# A nanobody against a ProP expression regulator

The target is a ProP expression regulator from Oceanospirillales, possibly just one domain of it. The starting nanobody covers a mostly helical site that mixes hydrophobic side chains with charged ones.

Target sequence: MQSVPHPENQNQQPETDNSLKNKEAHQLIEDLSARSDKDIMGHEAVRILRLLWPEIFRVSSPRPLKIGIDKDILATGLIPDRLLKIGLRCFTRLDQYLEATRTGRARIGLDGQSDGRVRLDEAVNADLMLYSRWCRQNPPRAFIGQLKLVKTTPENS

Starting nanobody: QVKLEESGGGSVQTGGSLRLTCAASGRTSSIEVVGWFRQAPGKEREFVSGISWESGITGYADSVKGRFTISRDNAKNTVDLQMNSLKPEDTAIYYCAALVYDGDNPFTGYSTYWGQGTQVTVSS

Predicted starting complex, target first:
């Protein structure tokens, strides 16, 4: 009796965690591409970015992104520009992202390496956005100290 | 585009008062927040006071609470900072900044526009 070779080279192993995330991302891209922009929730587009680049698009402890990272992402061909714009706008508006956007903080590129630093004007923009949201919250009241926009540095720093 | 211009700076003795005005022009309907910032020689620019354009809700740095009052006049597109009980440590260049919705900004969709600054000097 001749035994059938074991199908080791048929790759019946479960897909890796990254492979499953890539499949979920492609399914989300298909689903969302069929909708108009107003019918796409920002967090849905952010989910695609988190699946494709989990170390870059961390929601719980975000890092400021490289200026121009949108062009680097588009060059990969992995996400349509339309969905990228929705997701990137939502991600960079997260309170945690704005709170991380402090003067001198290193920005992270798509390769996970530092590329540029947060400038003072960029940190002020983030703080004004946090202030604007705080002003819209109930109950309205005077600012509660969240606008520690720029720490004073020694004159020789 | 939004353009900001500060005025009202000058010299005053300790305990005196000044009123700064930030005049906005251009696409002022897209302004969400106006803030006053200041920069003393050798120091980083720091927040002084802010006001929401539509709601008028105000905020103040601890160092100026009770002494400074921010107000707005949306008909004139101005934001004023009334500064009372001035101290030498209030000496700085004062800048206004506006947070503006800018749909062309690929990051957040918001841009910040700055005025050129006005000098405030408080002598002992």
């Amino acid at each position: 009796m001749q035994s059938v070779p074991h199908p080791e080279n048929q790759n019946q192993q479960p897909e890796t965690d990254n492979s499953l995330k890539n499949k979920e991302a492609h399914q989300l891209i298909e689903d969302l591409s069929a909708r108009s922009d107003k019918d796409i929730m920002g967090h849905e587009a952010v989910r695609i970015l988190r699946l494709l680049w989990p170390e870059i698009f961390r929601v719980s402890s975000p890092r400021p992104l490289k200026i121009g990272i949108d062009k680097d992402i588009l060059a990969t061909g992995l996400i349509p520009d339309r969905l990228l714009k929705i997701g990137l706008r939502c991600f960079t508006r997260l309170d945690q992202y704005l709170e991380a956007t402090r003067t001198g903080r290193a920005r992270i590129g798509l390769d996970g390496q530092s590329d540029g630093r947060v400038r003072l004007d960029e940190a002020v923009n983030a703080d004004l956005m946090l202030y604007s949201r705080w002003c819209r919250q109930n109950p309205p009241r005077a600012f509660i100290g969240q606008l520690k926009l720029v720490k004073t540095t020694p004159e020789n720093s | 585009q939004v353009k900001l211009e500060e005025s009202g700076g000058g010299s005053v003795q300790t305990g005196g008062s000044l009123r700064l005005t930030c005049a906005a022009s251009g696409r002022t309907s897209s302004i969400e927040v106006v803030g006053w910032f200041r920069q003393a020689p050798g120091k980083e620019r720091e927040f002084v006071s802010g006001i929401s354009w539509e709601s008028g809700i105000t905020g103040y740095a601890d160092s100026v609470k009770g002494r400074f009052t921010i107000s707005r006049d949306n008909a004139k597109n101005t934001v004023d900072l009334q500064m009372n009980s001035l101290k030498p440590e209030d000496t700085a260049i004062y800048y206004c900044a506006a947070l503006v919705y800018d749909g062309d900004n690929p990051f957040t969709g918001y841009s910040t526009y700055w005025g050129q600054g006005t000098q405030v000097t408080v002598s002992s």

Numbering runs sequentially along each chain, without an antibody scheme. Every structure and binding effect here is a model's estimate, not a measurement. Substitutions are always in the nanobody, and each round is compared with the current lead, initially the starting design.

## Round 1: A97->Q

Q: What happens with A97->Q, at the base of CDR3?

A: Predicted binding is much weaker. A97 has no consistent target contact, and the variant cannot be placed reliably. The contacts offer no explanation, though glutamine may crowd the loop's base.

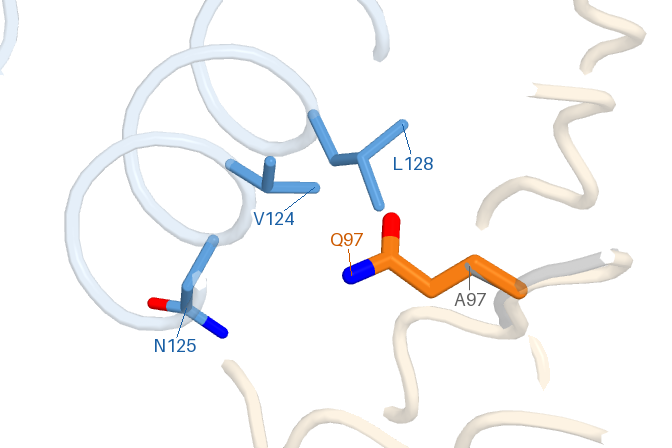
A97->Q overlaid on the earlier pose near target V124, N125 and L128, with the old side chain gray, the new orange and the target blue. Throughout, dashed lines are the polar contacts of just the one model drawn; only those that persist from model to model count as bonds in the text.

## Round 2: T108->D/T112->H

Q: How does T108->D/T112->H in CDR3 fare?

A: It scores far below the current lead. T108 rests against target T92 and M129, its backbone hydrogen bonding to R93, while T112 touches and hydrogen bonds to target N125. Added charge or bulk could disturb these fits, but the variant's pose is uncertain and neither substitution is isolated.

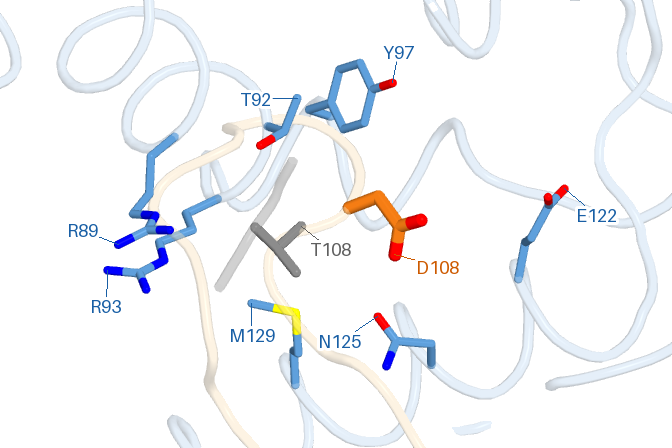
T108->D overlaid on the earlier pose near target T92, R93 and M129.

## Round 3: L99->V

Q: What does L99->V do in CDR3?

A: It is predicted to impair binding greatly. L99 lies against the target's hydrophobic L128 and M129. Valine, shorter and branched nearer the backbone, may fail to reach them; no dependable pose emerges.

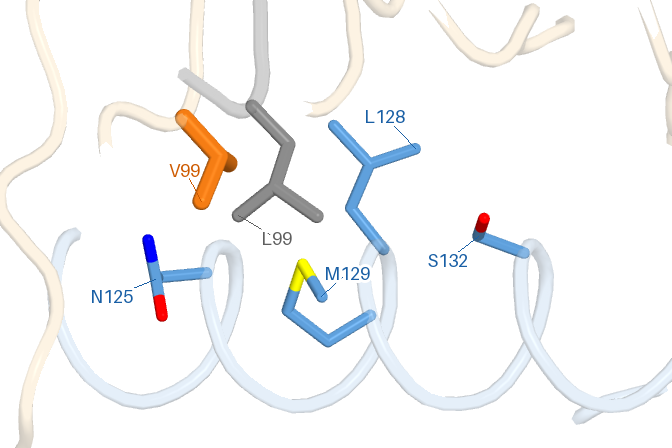
L99->V beside target L128 and M129.

## Round 4: L99->E

Q: And L99->E?

A: This is a far poorer predicted binder, with no settled pose. Burying a carboxylate against target L128 and M129 would probably cost its hydration without supplying a partner charge.

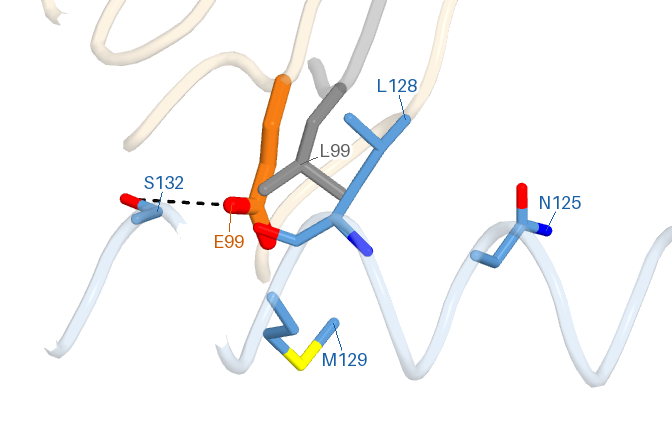
L99->E beside target L128 and M129.

## Round 5: G103->K

Q: What follows from G103->K in CDR3?

A: Predicted binding is essentially unchanged. Lysine keeps glycine's backbone hydrogen bond to target R89 and adds no contact of its own, while nanobody V33 picks up target L128. The position apparently has room for a side chain.

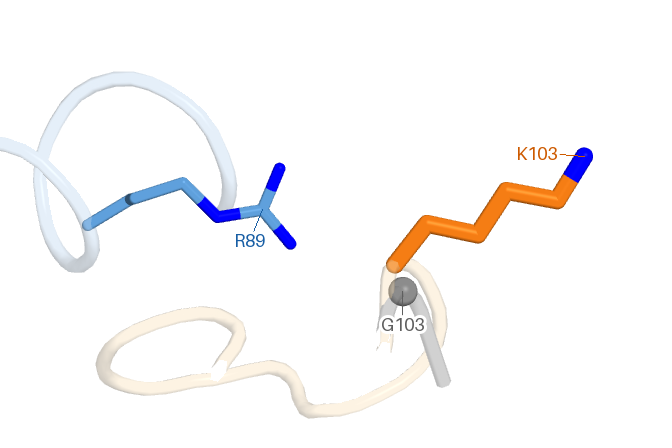
G103->K beside target R89.

## Round 6: L99->F

Q: How does L99->F compare?

A: It is predicted to weaken binding sharply, and its placement is unreliable. Phenylalanine is hydrophobic, as is valine, so the fit against target L128 and M129 seems to depend on leucine's shape as well.

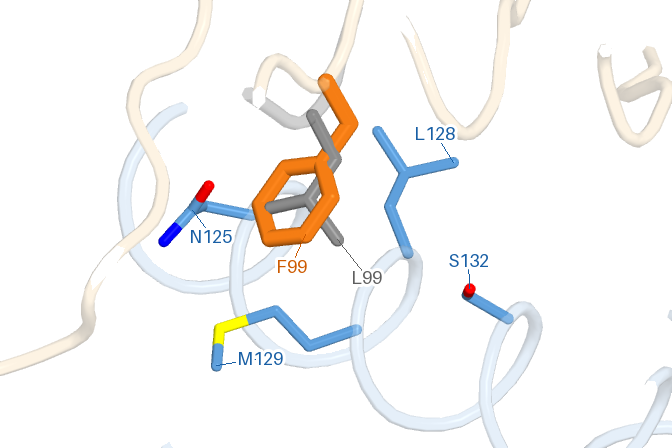
L99->F beside target L128 and M129.

## Round 7: E32->Y/G103->S

Q: What comes of E32->Y/G103->S, in CDR1 and CDR3?

A: The pair scores far below the current lead and yields no trustworthy pose. E32 hydrogen bonds to target S132 and forms a salt bridge with R136, a bridge tyrosine cannot make. Since position 103 tolerates lysine, E32->Y is the likelier cause, though it is not tested alone.

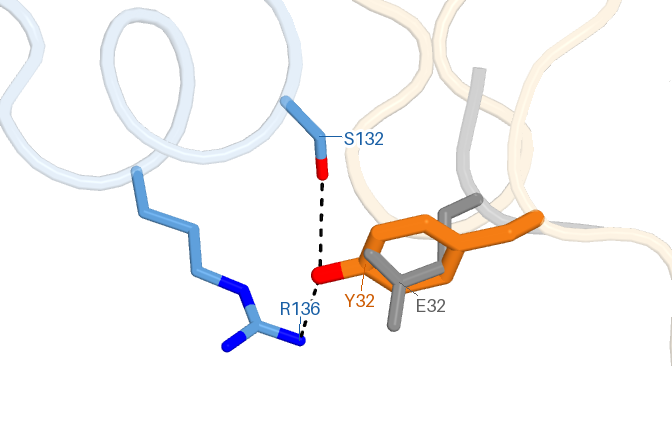
E32->Y beside target S132 and R136.

## Round 8: G103->D

Q: What about G103->D?

A: It is predicted to improve binding. Aspartate retains the backbone hydrogen bond to target R89 and adds a salt bridge with it. Lysine cannot pair this way, which suggests that the gain comes from complementary charge. G103->D is carried forward in the current lead.

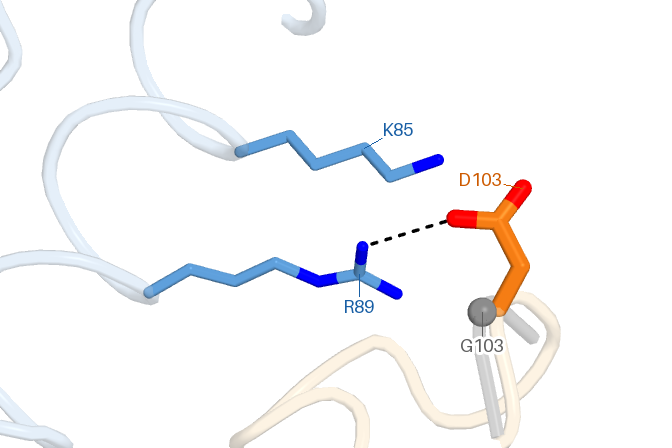
G103->D near target K85 and R89.

## Round 9: G56->T

Q: What is the effect of G56->T in CDR2?

A: Predicted binding is weaker. Neither residue touches the target consistently, and nanobody R45 gains contact with target L120, so the contacts do not account for the loss. The loop may need glycine's backbone freedom.

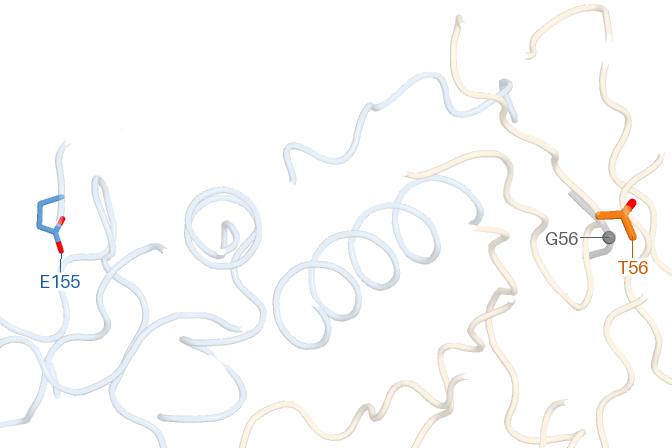
G56->T with target E155.

## Round 10: E32->K

Q: Where does E32->K leave the design?

A: It is a poorer predicted binder. Lysine loses the hydrogen bond to target S132 and the salt bridge with R136, and finds no lasting replacement, although nanobody R45 again meets target L120. An acid appears to suit this spot beside an arginine.

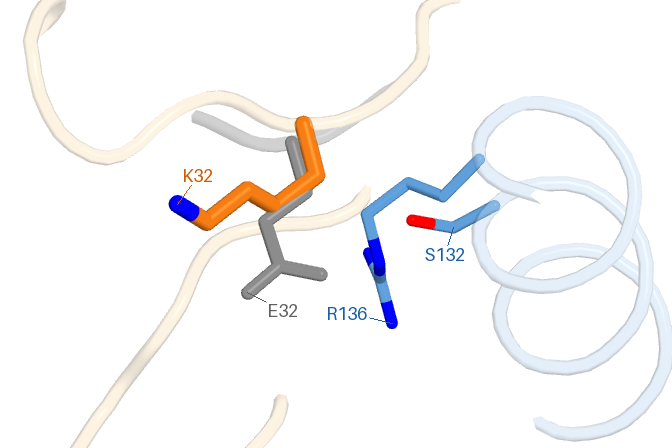
E32->K beside target S132 and R136.

## Round 11: S52->L/Y101->S

Q: How does S52->L/Y101->S, in CDR2 and CDR3, turn out?

A: It is predicted to impair binding. Leucine keeps serine's contact with target C135 and adds Y131, while S101 gives up tyrosine's faint contact with target R89 and R93. Nanobody F37 gains target L128, but I57 loses its backbone hydrogen bond to target Y131, and D103 its salt bridge with R89. Those polar losses may outweigh the extra packing, and either substitution could be responsible.

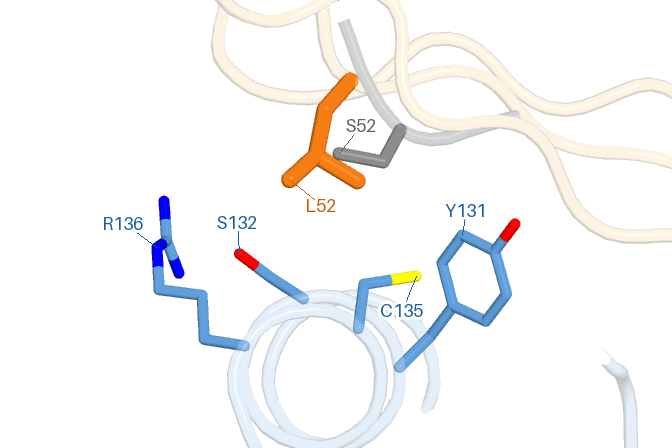
S52->L near target Y131, S132 and C135.

## Round 12: L99->F/T108->E

Q: What results from L99->F/T108->E?

A: Predicted binding is far weaker, with no credible pose. The substitutions replace both L99, against target L128 and M129, and T108, against M129 and R93. L99->F alone already causes a large predicted loss, so we learn little about the glutamate.

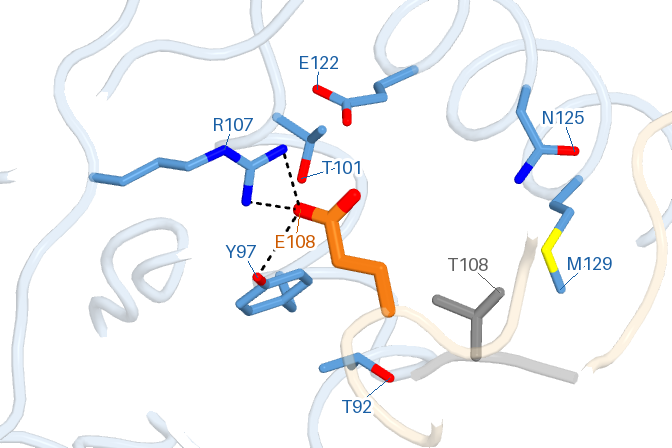
T108->E near target T92, Y97 and M129.

## Round 13: S52->H/P106->Y

Q: What does S52->H/P106->Y bring to CDR2 and CDR3?

A: It is predicted to strengthen binding greatly. P106 only grazes target D70, L88 and R89. Tyrosine settles against target D70, D81, L84, K85 and L88, hydrogen bonding to the D81 side chain and the backbones of D81 and K85, while its own backbone bonds to R89. A ring with a hydroxyl plausibly suits this partly hydrophobic, partly polar pocket.

H52 keeps target C135 and adds S132, and nanobody D103 gains a salt bridge with target K85. The contacts point toward tyrosine, but neither substitution is tested alone. Both join the current lead.

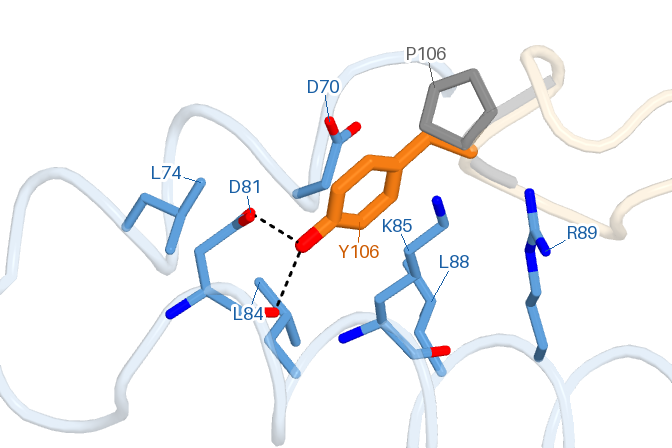
P106->Y among target D70, D81, L84, K85 and L88.

## Round 14: E32->Y/Y106->S

Q: How does E32->Y/Y106->S compare?

A: It scores far below the current lead, and its pose is unresolved. Y32 cannot form the salt bridge with target R136, and serine is presumably too short to span the pocket around target D81 and L84. Their separate costs are unknown.

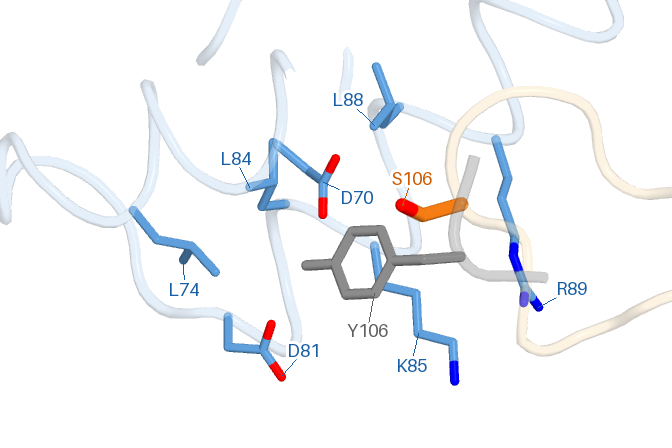
Y106->S overlaid on the earlier pose near target D81, L84, K85 and L88.

## Round 15: F107->W

Q: What happens with F107->W in CDR3?

A: Predicted binding is weaker. Tryptophan retains phenylalanine's contacts with target L65 and T92, including the backbone hydrogen bond to T92, and adds I69; nanobody T108 also meets T92. However, nanobody Y106 loses its hydrogen bonds to target D81, and D103 its salt bridge with K85. The larger ring may nudge the loop out of position.

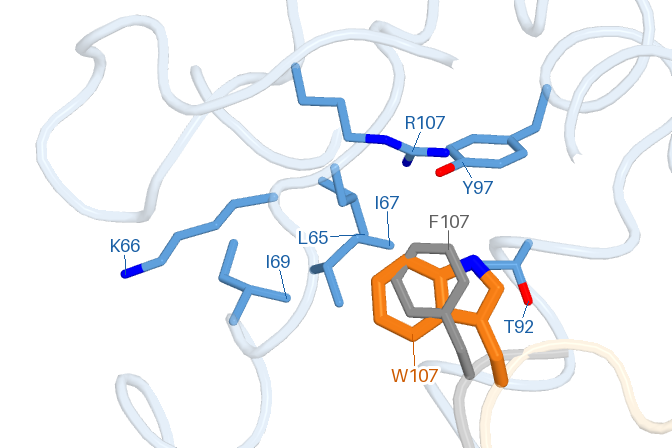
F107->W near target L65, I69 and T92.

## Round 16: L99->M/Y110->R

Q: What follows from L99->M/Y110->R in CDR3?

A: The variant is a poorer predicted binder. Its pose shifts, with M99 meeting target D121 and N125 instead of L128 and M129. Where Y110 lies against target R93 and M129, arginine brings a like charge near R93. Nanobody E32 trades target S132 and R136 for R93, N125 and M129, and V33 loses target Y131. Repulsion, an altered fit at position 99, or both may drive the shift.

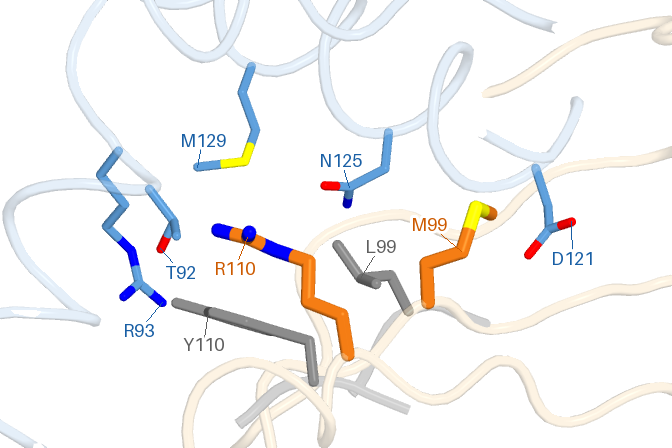
L99->M/Y110->R near target R93, D121, N125 and M129, with the old binder overlaid on the new pose.

## The final design

The best design overall comes from round 13 and carries S52->H/G103->D/P106->Y. Its predicted binding is far stronger than the starting nanobody's, and its interface is modelled with confidence.

Final nanobody: QVKLEESGGGSVQTGGSLRLTCAASGRTSSIEVVGWFRQAPGKEREFVSGIHWESGITGYADSVKGRFTISRDNAKNTVDLQMNSLKPEDTAIYYCAALVYDDDNYFTGYSTYWGQGTQVTVSS

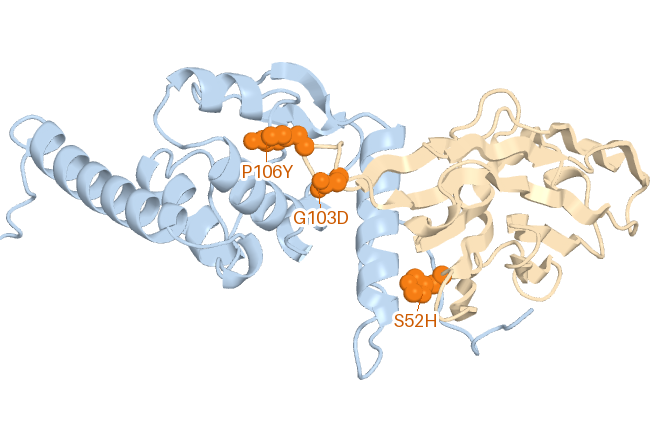
The final complex, with the target pale blue, the nanobody pale orange and the changed side chains as orange spheres.

## What this target wants from a binder

The predictions favor acids facing the target's basic residues: nanobody E32 at R136, and D103 at K85 and R89. They favor leucine at position 99 against target L128 and M129, and phenylalanine over tryptophan at 107 against L65 and T92. Tyrosine at 106, filling the pocket around target D81, L84 and L88, is favored together with histidine at 52 beside S132 and C135.

Nanobody T108, Y110 and T112 add contacts around target R93, N125 and M129, though they are only changed in pairs of substitutions. Framework F37, R45, F47 and W114, never varied, cover target L120, V124, L147 and L149.

The predictions argue against replacing L99, removing the acid at 32, or enlarging G56 or A97, even though those last residues make no regular target contact. A positive charge near target R93 is also suspect. Above all, they suggest avoiding extra packing that comes at the expense of neighboring hydrogen bonds and salt bridges.